Researcher: The starting design is an antibody Fv against a bacterial DUF5675 domain-containing protein.

Target: MTVHDFPRETLTLKRIRSGDDGVFGHLFRSKEQLGVTCEDPWNDNRRGKSCIPTGRYLCVPHSGTKYKGVWEVNGVPGRSAILIHAGYTIDDTQGCILVGQTFGYLSEKPAVLNSRLTLAKLKKLLPDQFILGIQDATNLKPSKE

Starting design: VH: DVQLQESGPSLVKPSQTLSLTCSVTGDSIIREAWSWIRKFPGNRLEYMGFVLGFGDSYYNPSLKSRISITRDTSKNQYYLDLNSVTTEDTATYYCANGNFDYWGQGTLVTVSA VL: DIVLTQSPATLSVTPGNSVSLSCRASQSVDDDLHWYQQKSHESPRLLIKYSTTLESGIPSRFSGSGSGTDFTLSINSVETEDFGMYFCQQSASTNFTFGGGTKLEIK

Predicted complex (target, then binder):
């Protein structure tokens, strides 16, 4: 038995669109798309206001009281309590990663939809710990529309 | 308890590469980000950058053309390479975690002809 | 880069008196401002995180205040072990920066 078990699963979050109403991406395991994501706009990693920097992070189960059955993204410099959790638009997060099944709109705001169902699906598919690789794919710059 | 220890040469000639090692004990380096900071003569501190436990790095823009911060998870170590040094790179170099809760003791590196 | 300007550069104090150290940011850093002490031949030591939160194990005579651009570290009844350098640091941007420091010395 090793002193530390290395995570064997890696997810990729590819950010494909960036705008004032959010940063939107695709969530993959290898080549399989597991869902879509919504994050706050990039604001220089500012706590409570920005999505986190690109890179590979350890994700572990979160043990807080407000959000149950979610993952925490570890090791973000200058940040804490960065969660992968349910929600629809940037109004539902202060720097966390929201997951959903498809992109859409709520009250004319860009959104991810079916977020709670998607989180439940991910809890079923994924181990307690995994690597999350966050990539900037906005150089393809799909229209915000 | 997490502990950090810098090691490497104390004297480097101009134009060479300054290479330092930080050894981390008490936890696995995959759990956090790991930083290098330097303190110049005159007490000015400069953040140099970090490496994530899985290898991604961020560098201070003023150093970006000549800095590399890397790690080796099997040795539980991370590294600083600073290329093309000048006498202006003479400083005490510290390793620290990403939120600066833990610091090494620092190592003075003198760049001199 | 966010510039942090500390004042005064040097502060002479008789033990037992209280002092305040200033850090000013070139733009708002919200409460993402931290304070460190560095004694001679030692590493920096975190005192205050997020402007006001005392780090575990730090004496209660240290306190921090401020938000936005103006921040203060206060030391109530300075003790002889408090002499040394004090630095502020911001984490409101990816490129963390430090202030130029205040040297606290015996009068």
């Amino acid at each position: 038995m090793t002193v530390h078990d290395f995570p064997r699963e890696t997810l990729t979050l590819k950010r494909i669109r960036s705008g004032d109403d959010g940063v939107f991406g695709h969530l993959f395991r290898s080549k399989e798309q597991l869902g879509v994501t919504c994050e706050d706009p990039w604001n220089d990693n500012r706590r409570g206001k920005s999505c986190i920097p690109t890179g590979r992070y350890l994700c572990v189960p979160h043990s807080g009281t407000k959000y149950k059955g979610v993952w925490e993204v570890n090791g973000v410099p200058g940040r804490s309590a960065i969660l992968i959790h349910a929600g629809y638009t940037i109004d539902d997060t202060q720097g966390c990663i929201l997951v959903g099944q498809t992109f859409g709109y709520l009250s004319e705001k860009p959104a991810v939809l079916n977020s709670r169902l998607t989180l439940a699906k991910l809890k079923k598919l994924l181990p307690d710990q995994f690597i999350l690789g966050i990539q900037d794919a906005t150089n393809l710059k799909p229209s915000k529309e | 308890d997490v502990q950090l220890q810098e090691s490497g040469p104390s004297l480097v000639k101009p134009s060479q590469t300054l290479s330092l090692t930080c050894s981390v004990t008490g936890d696995s380096i995959i759990r956090e980000a790991w930083s290098w900071i330097r303190k110049f003569p005159g007490n000015r501190l400069e953040y140099m950058g970090f490496v994530l436990g899985f290898g991604d790095s961020y560098y201070n823009p003023s150093l970006k053309s000549r800095i590399s911060i890397t790690r080796d998870t099997s040795k539980n170590q991370y590294y600083l390479d600073l290329n093309s040094v000048t006498t202006e790179d003479t400083a005490t170099y510290y390793c620290a975690n990403g939120n600066f809760d833990y610091w090494g003791q620092g190592t003075l590196v003198t760049v001199s002809a | 880069d966010i510039v942090l300007t500390q004042s005064p550069a040097t502060l002479s104090v008789t033990p037992g008196n209280s002092v305040s150290l200033s850090c000013r940011a070139s733009q708002s850093v919200d409460d993402d401002l931290h304070w460190y002490q560095q004694k001679s031949h030692e590493s920096p030591r975190l005192l205050i995180k997020y402007s006001t939160t005392l780090e575990s194990g730090i004496p209660s005579r240290f306190s921090g205040s401020g938000s936005g651009t103006d921040f203060t570290l206060s030391i109530n009844s300075v003790e002889t072990e408090d002499f040394g350098m004090y630095f502020c640091q911001q984490s409101a941007s990816t490129n963390f920066t430090f202030g130029g420091g205040t040297k606290l010395e015996i009068k």

How does it sit on the target?

Modeller: All structures and binding effects here are computed, not measured, and may be mistaken. H: and L: mark the binder's heavy and light chains, each numbered sequentially, and target residues have no prefix.

In CDR-H2, H:F54 lies against F6, R56, Y57, L58 and I131, while H:L52 meets G55 and Y57, and H:D56 forms a salt bridge with R56. H:A33, H:F50 and L:F96 gather around P77, and H:N99 hydrogen-bonds to the G78 backbone. The light chain faces a charged loop, where L:D30 pairs with R46, L:D31 and L:D32 pair with R47, and L:S93 and L:T94 hydrogen-bond to D44.

Researcher: Is the L:V29F variant likely to gain or lose affinity?

Modeller: Likely to lose it. This CDR-L1 position only grazes R46 with either side chain, but the variant loses the hydrogen bond from L:S93 to D44. The larger ring may disturb the neighbouring loops while offering the target nothing new.

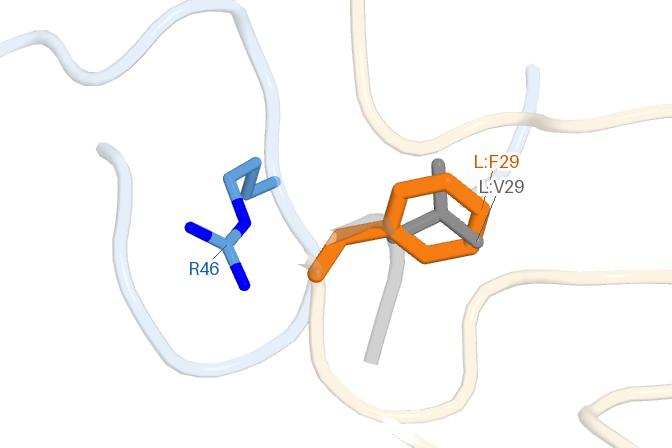
L:V29F beside R46, with the old side chain gray, the new one orange and target residues blue. Only one of the repeated predictions is pictured each time, with dashes for its possible hydrogen bonds; only those that persist from model to model count as bonds in the text.

Researcher: Do H:E32Q and L:D32F together reduce binding?

Modeller: Yes, predicted binding drops sharply. In CDR-H1, H:Q32 skims G75 as the glutamate does. In CDR-L1, L:F32 trades the R47 salt bridge for packing against R46 and R47, and L:T94 loses its hydrogen bonds to the D44 backbone. The ring may crowd this loop, though the variant doesn't separate the two edits.

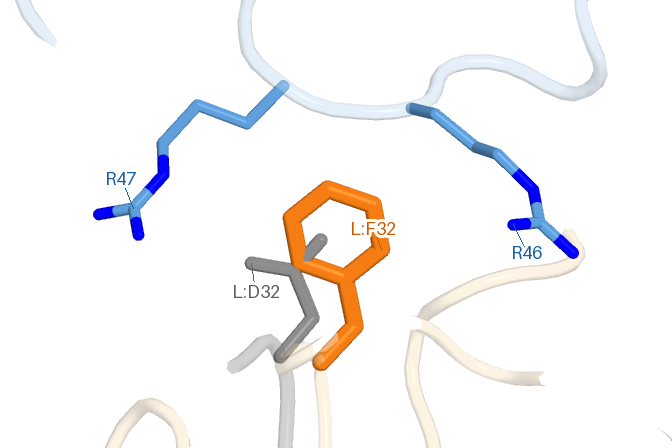
L:D32F with target residues R46 and R47.

Researcher: Would you keep or drop the variant with H:F50M and L:A92Q?

Modeller: Drop it; predicted binding suffers badly. In the working design, H:F50 rests on P77 and the backbone of L:A92, in CDR-L3, hydrogen-bonds to R46. The variant can't be placed reliably on the target, so its contacts are unknown. Losing an aromatic face against proline or adding bulk near R46 could each contribute.

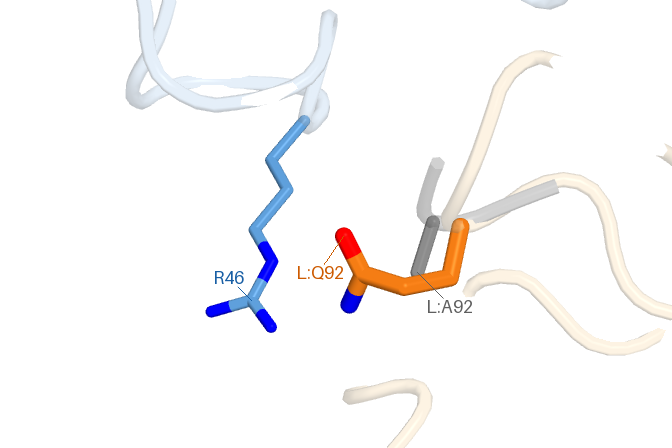
L:A92Q with target residue R46.

Researcher: Describe the change in predicted affinity from H:F54W with L:Q27I.

Modeller: It falls. Tryptophan retains F6, R56 and I131, including the backbone hydrogen bond to R56, and reaches P7, but gives up Y57 and L58. Neither L:Q27 nor L:I27 has a lasting target contact. Phenylalanine probably fits this strand better, although an indirect effect of the light-chain edit remains possible.

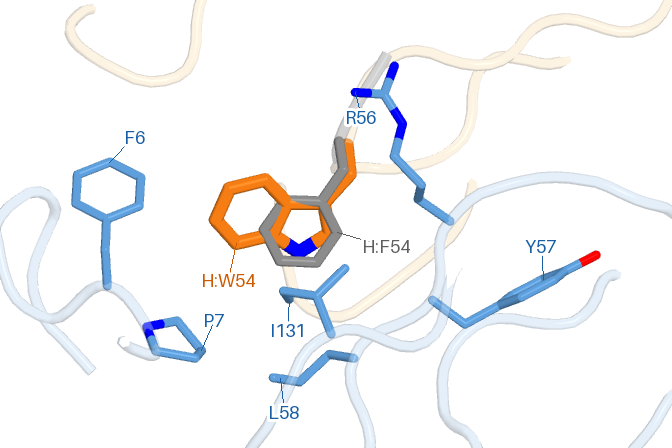
H:F54W among target residues F6, P7, R56, Y57, L58 and I131.

Researcher: After L:T52S, how well does the antibody bind?

Modeller: Probably about as well as before. This CDR-L2 position doesn't steadily engage the target with either residue, so removing a methyl group seems to matter little. The starting sequence remains the working design.

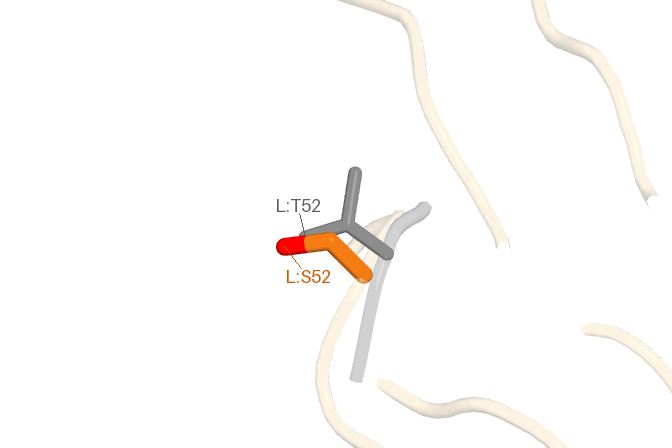
L:T52S, with no target residue close enough to draw.

Researcher: Does L:D32G undermine what the working design already does well?

Modeller: No, it builds on it: predicted binding improves, and the edit joins the working design. The salt bridge to R47 disappears and glycine makes no stable contact in its place, so the contacts don't explain the gain. Glycine might give the loop more room or freedom, or ease repulsion among three consecutive aspartates.

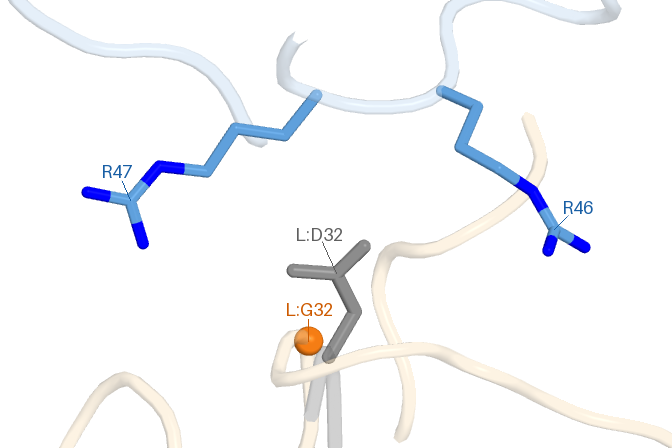
L:D32G with target residues R46 and R47.

Researcher: Is L:D30S likely to gain or lose affinity?

Modeller: Likely to lose it. In the working design, L:D30 forms salt bridges with both R46 and K49, whereas serine only brushes R46. Hydrogen bonds between L:T94 and D44 go too. A carboxylate serving two positive side chains plausibly holds this loop in a way a short, neutral serine cannot.

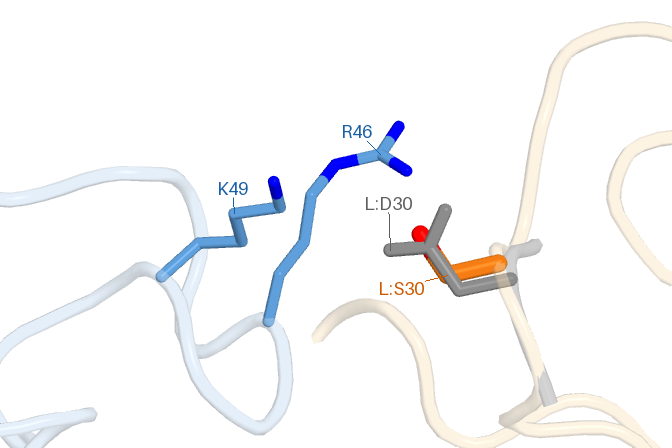
L:D30S with target residues R46 and K49.

Researcher: Does H:A33S reduce binding?

Modeller: No, predicted binding holds. Serine preserves this CDR-H1 position's contact with P77 and adds a hydrogen bond to the G75 backbone. That bond may only repay the cost of taking the hydroxyl out of water. The working design keeps alanine.

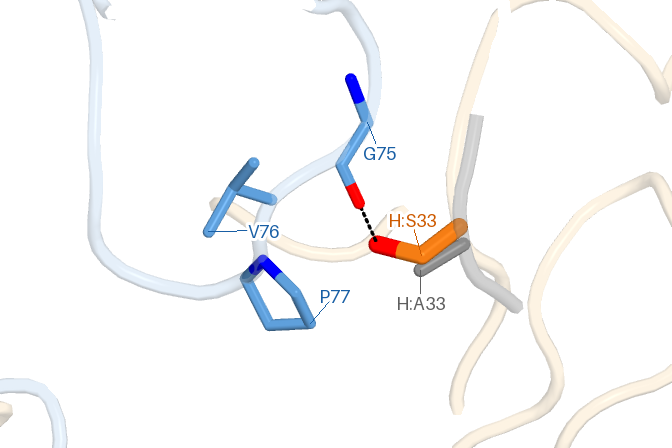
H:A33S with target residues G75, V76 and P77.

Researcher: Would you keep or drop H:N99T combined with L:Y50K?

Modeller: Drop it; binding is expected to be far weaker. H:N99 in CDR-H3 and L:Y50 in CDR-L2 both hydrogen-bond to the G78 backbone in the working design, and the tyrosine also leans on R47. The variant has no dependable modelled pose. Threonine may not reach G78, and lysine may repel R47, but neither edit can be singled out.

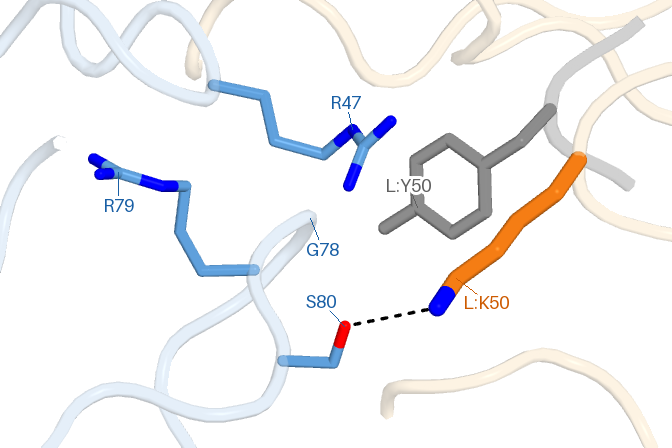
L:Y50K with target residues R47, G78, R79 and S80.

Researcher: What happens to predicted affinity with L:G32F?

Modeller: It falls steeply. Glycine has no steady contact to lose, yet with phenylalanine the binding arrangement becomes uncertain. Here the ring is the only edit, which supports the suspicion about L:D32F: there seems to be little room for bulk beside R46 and R47.

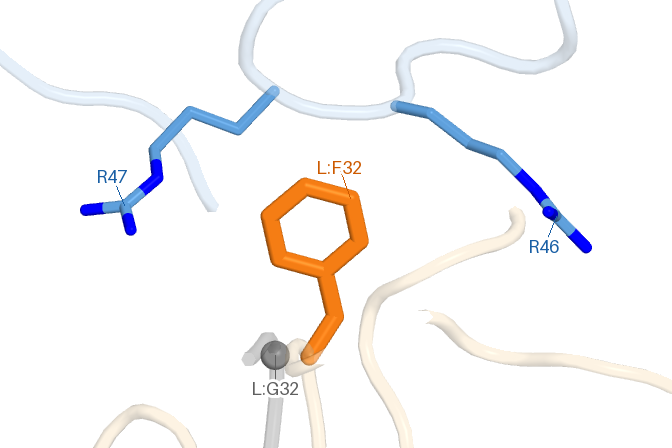
L:G32F with target residues R46 and R47.

Researcher: How well does the antibody bind after L:S93Y?

Modeller: Probably much less well. L:S93, in CDR-L3, only grazes D44 in the working design. Tyrosine lies against D44 and R46 and hydrogen-bonds to R46, but the backbone hydrogen bonds from L:S28 to R46 and from L:T94 to D44 are lost. The ring appears to win its own contacts by displacing its neighbours.

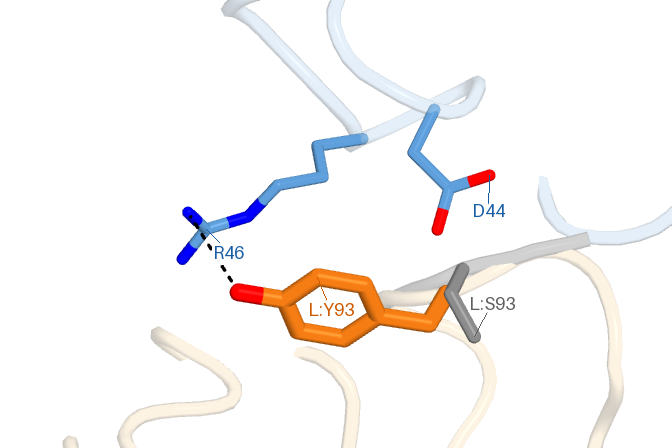
L:S93Y with target residues D44 and R46.

Researcher: Does L:D31K undermine the working design's hold on the target?

Modeller: Yes, predicted binding weakens. The CDR-L1 aspartate forms a salt bridge with R47, while lysine finds no lasting partner. H:L52 gains contact with P77, apparently too little to make up for putting a positive charge beside an arginine-rich loop.

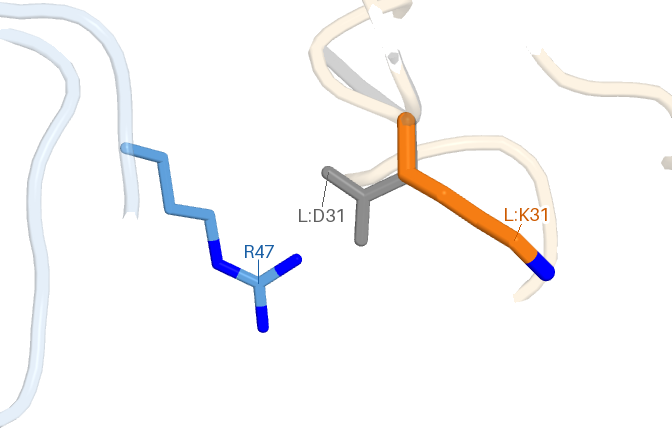
L:D31K with target residue R47.

Researcher: Would you expect L:V29I to gain or lose affinity?

Modeller: Likely neither; affinity is predicted to hold. Like valine, isoleucine scarcely reaches R46. H:L52 picks up P77, while L:T94 loses its backbone-to-backbone bond with D44. One extra carbon seems tolerable where a phenyl ring is not. Valine stays in the working design.

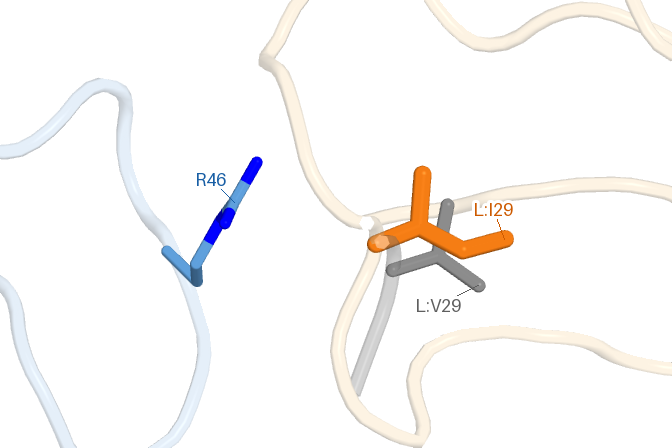
L:V29I with target residue R46.

Researcher: Does L:Y50Q reduce binding?

Modeller: No, modelled binding holds. Glutamine still lies against R47, though it lacks tyrosine's hydrogen bond to the G78 backbone. That suggests neither the ring nor that bond is essential when a neutral side chain covers R47. The edit isn't carried forward.

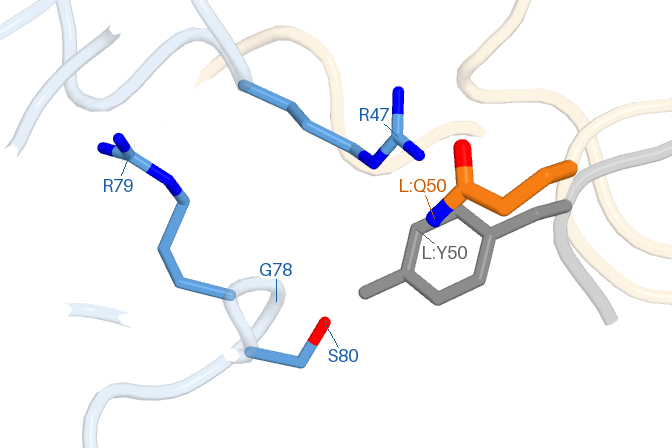
L:Y50Q with target residues R47, G78, R79 and S80.

Researcher: Would you keep the H:Y58W variant or drop it?

Modeller: Keep it; predicted binding improves, and it becomes the working design. Neither residue at this CDR-H2 position makes a persistent target contact. Elsewhere, H:L52 gains P77 and H:F54 loses F6. The larger ring may adjust how the loop sits, but the contacts offer no clear explanation, since H:L52 also reaches P77 in variants that don't improve.

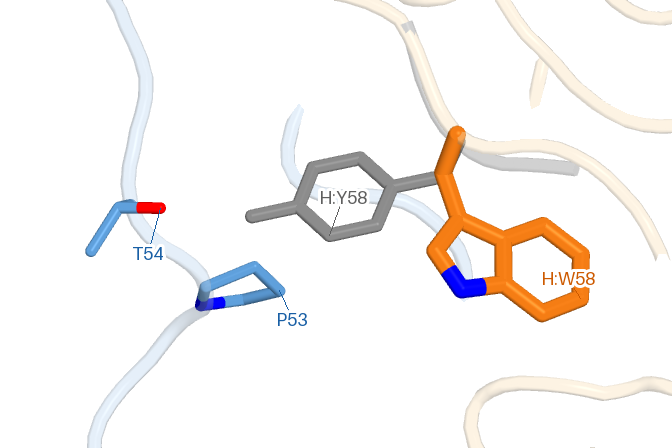
H:Y58W with target residues P53 and T54.

Researcher: Describe how predicted affinity responds to H:F50Y with L:S28Y.

Modeller: It holds steady. H:Y50 keeps an aromatic ring on P77, and L:Y28 keeps the hydrogen bond to R46, which uses the binder's backbone and so needn't depend on serine. H:F54 regains F6. Both edits seem to preserve the existing fit, though opposing effects could cancel. Neither is adopted.

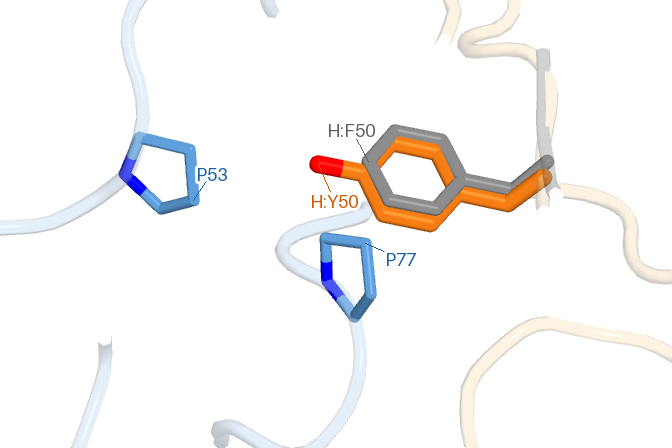
H:F50Y with target residues P53 and P77.

Researcher: After H:E32N and L:T94I, how well does the antibody bind?

Modeller: Better than before, by prediction, so both enter the working design. H:N32 only skims G75, as glutamate does. In CDR-L3, L:I94 gives up threonine's side-chain hydrogen bond to D44, retains the backbone ones, and settles against N45 and P53. Elsewhere, H:G98 gains a backbone-to-backbone bond with G78, H:N99 packs against G78, and H:F54 recovers F6. Isoleucine is branched like threonine but has more nonpolar surface, which plausibly suits P53. The gain can only be assigned to the pair, however.

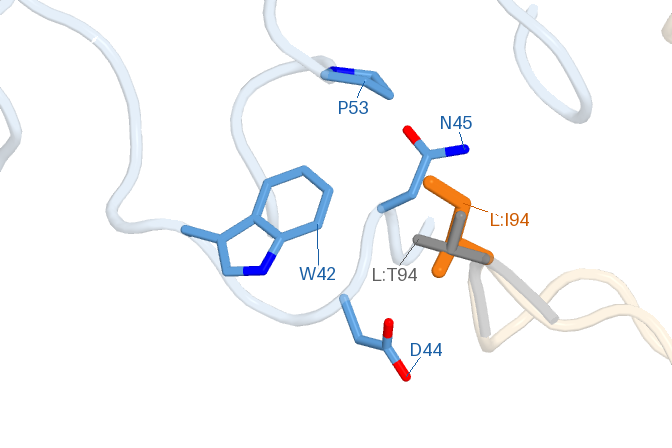
L:T94I with target residues W42, D44, N45 and P53.

Researcher: Which design is best overall?

Modeller: The one carrying L:D32G, H:Y58W, H:E32N and L:T94I. It is predicted to bind far better than the starting design, and its interface is modelled with confidence.

Final design: VH: DVQLQESGPSLVKPSQTLSLTCSVTGDSIIRNAWSWIRKFPGNRLEYMGFVLGFGDSWYNPSLKSRISITRDTSKNQYYLDLNSVTTEDTATYYCANGNFDYWGQGTLVTVSA VL: DIVLTQSPATLSVTPGNSVSLSCRASQSVDDGLHWYQQKSHESPRLLIKYSTTLESGIPSRFSGSGSGTDFTLSINSVETEDFGMYFCQQSASINFTFGGGTKLEIK

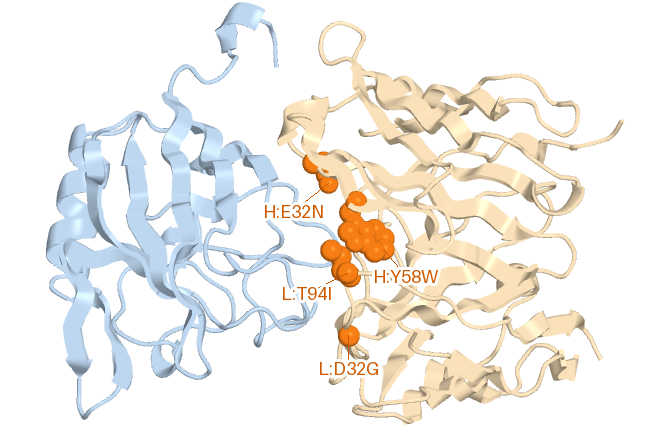
The final complex, with the target pale blue, the binder pale orange and side chains that differ from the start as orange spheres.

Researcher: What does this target want from a binder?

Modeller: Along the strand from G55 to L58, the predictions favor a design with nonpolar H:L52 and H:F54, and acidic H:D56 against R56. Around P77 they favor a small residue at H:33 and aromatic rings at H:50 and L:96, with H:G98 and H:N99 bonding to the G78 backbone. Much of that rests on modelled contacts or paired edits. Tryptophan at H:58 helps on its own, apparently indirectly.

At the loop from D44 to K49, they favor aspartates at L:30 and L:31 to meet R46, K49 and R47, but glycine at L:32, so not every salt bridge is worth keeping. Tyrosine or glutamine at L:50 can cover R47. They also favor isoleucine at L:94, in company with H:N32, its backbone bonded to D44 and its side chain against N45 and P53.

The predictions argue against large aromatic residues at L:29, L:32 and L:93, and against removing the charge at L:30 or reversing it at L:31. The pairs H:F50M with L:A92Q, H:F54W with L:Q27I, and H:N99T with L:Y50K are also disfavored. Near the charged loop especially, judge a larger side chain by what its neighbours lose as well as by what it touches.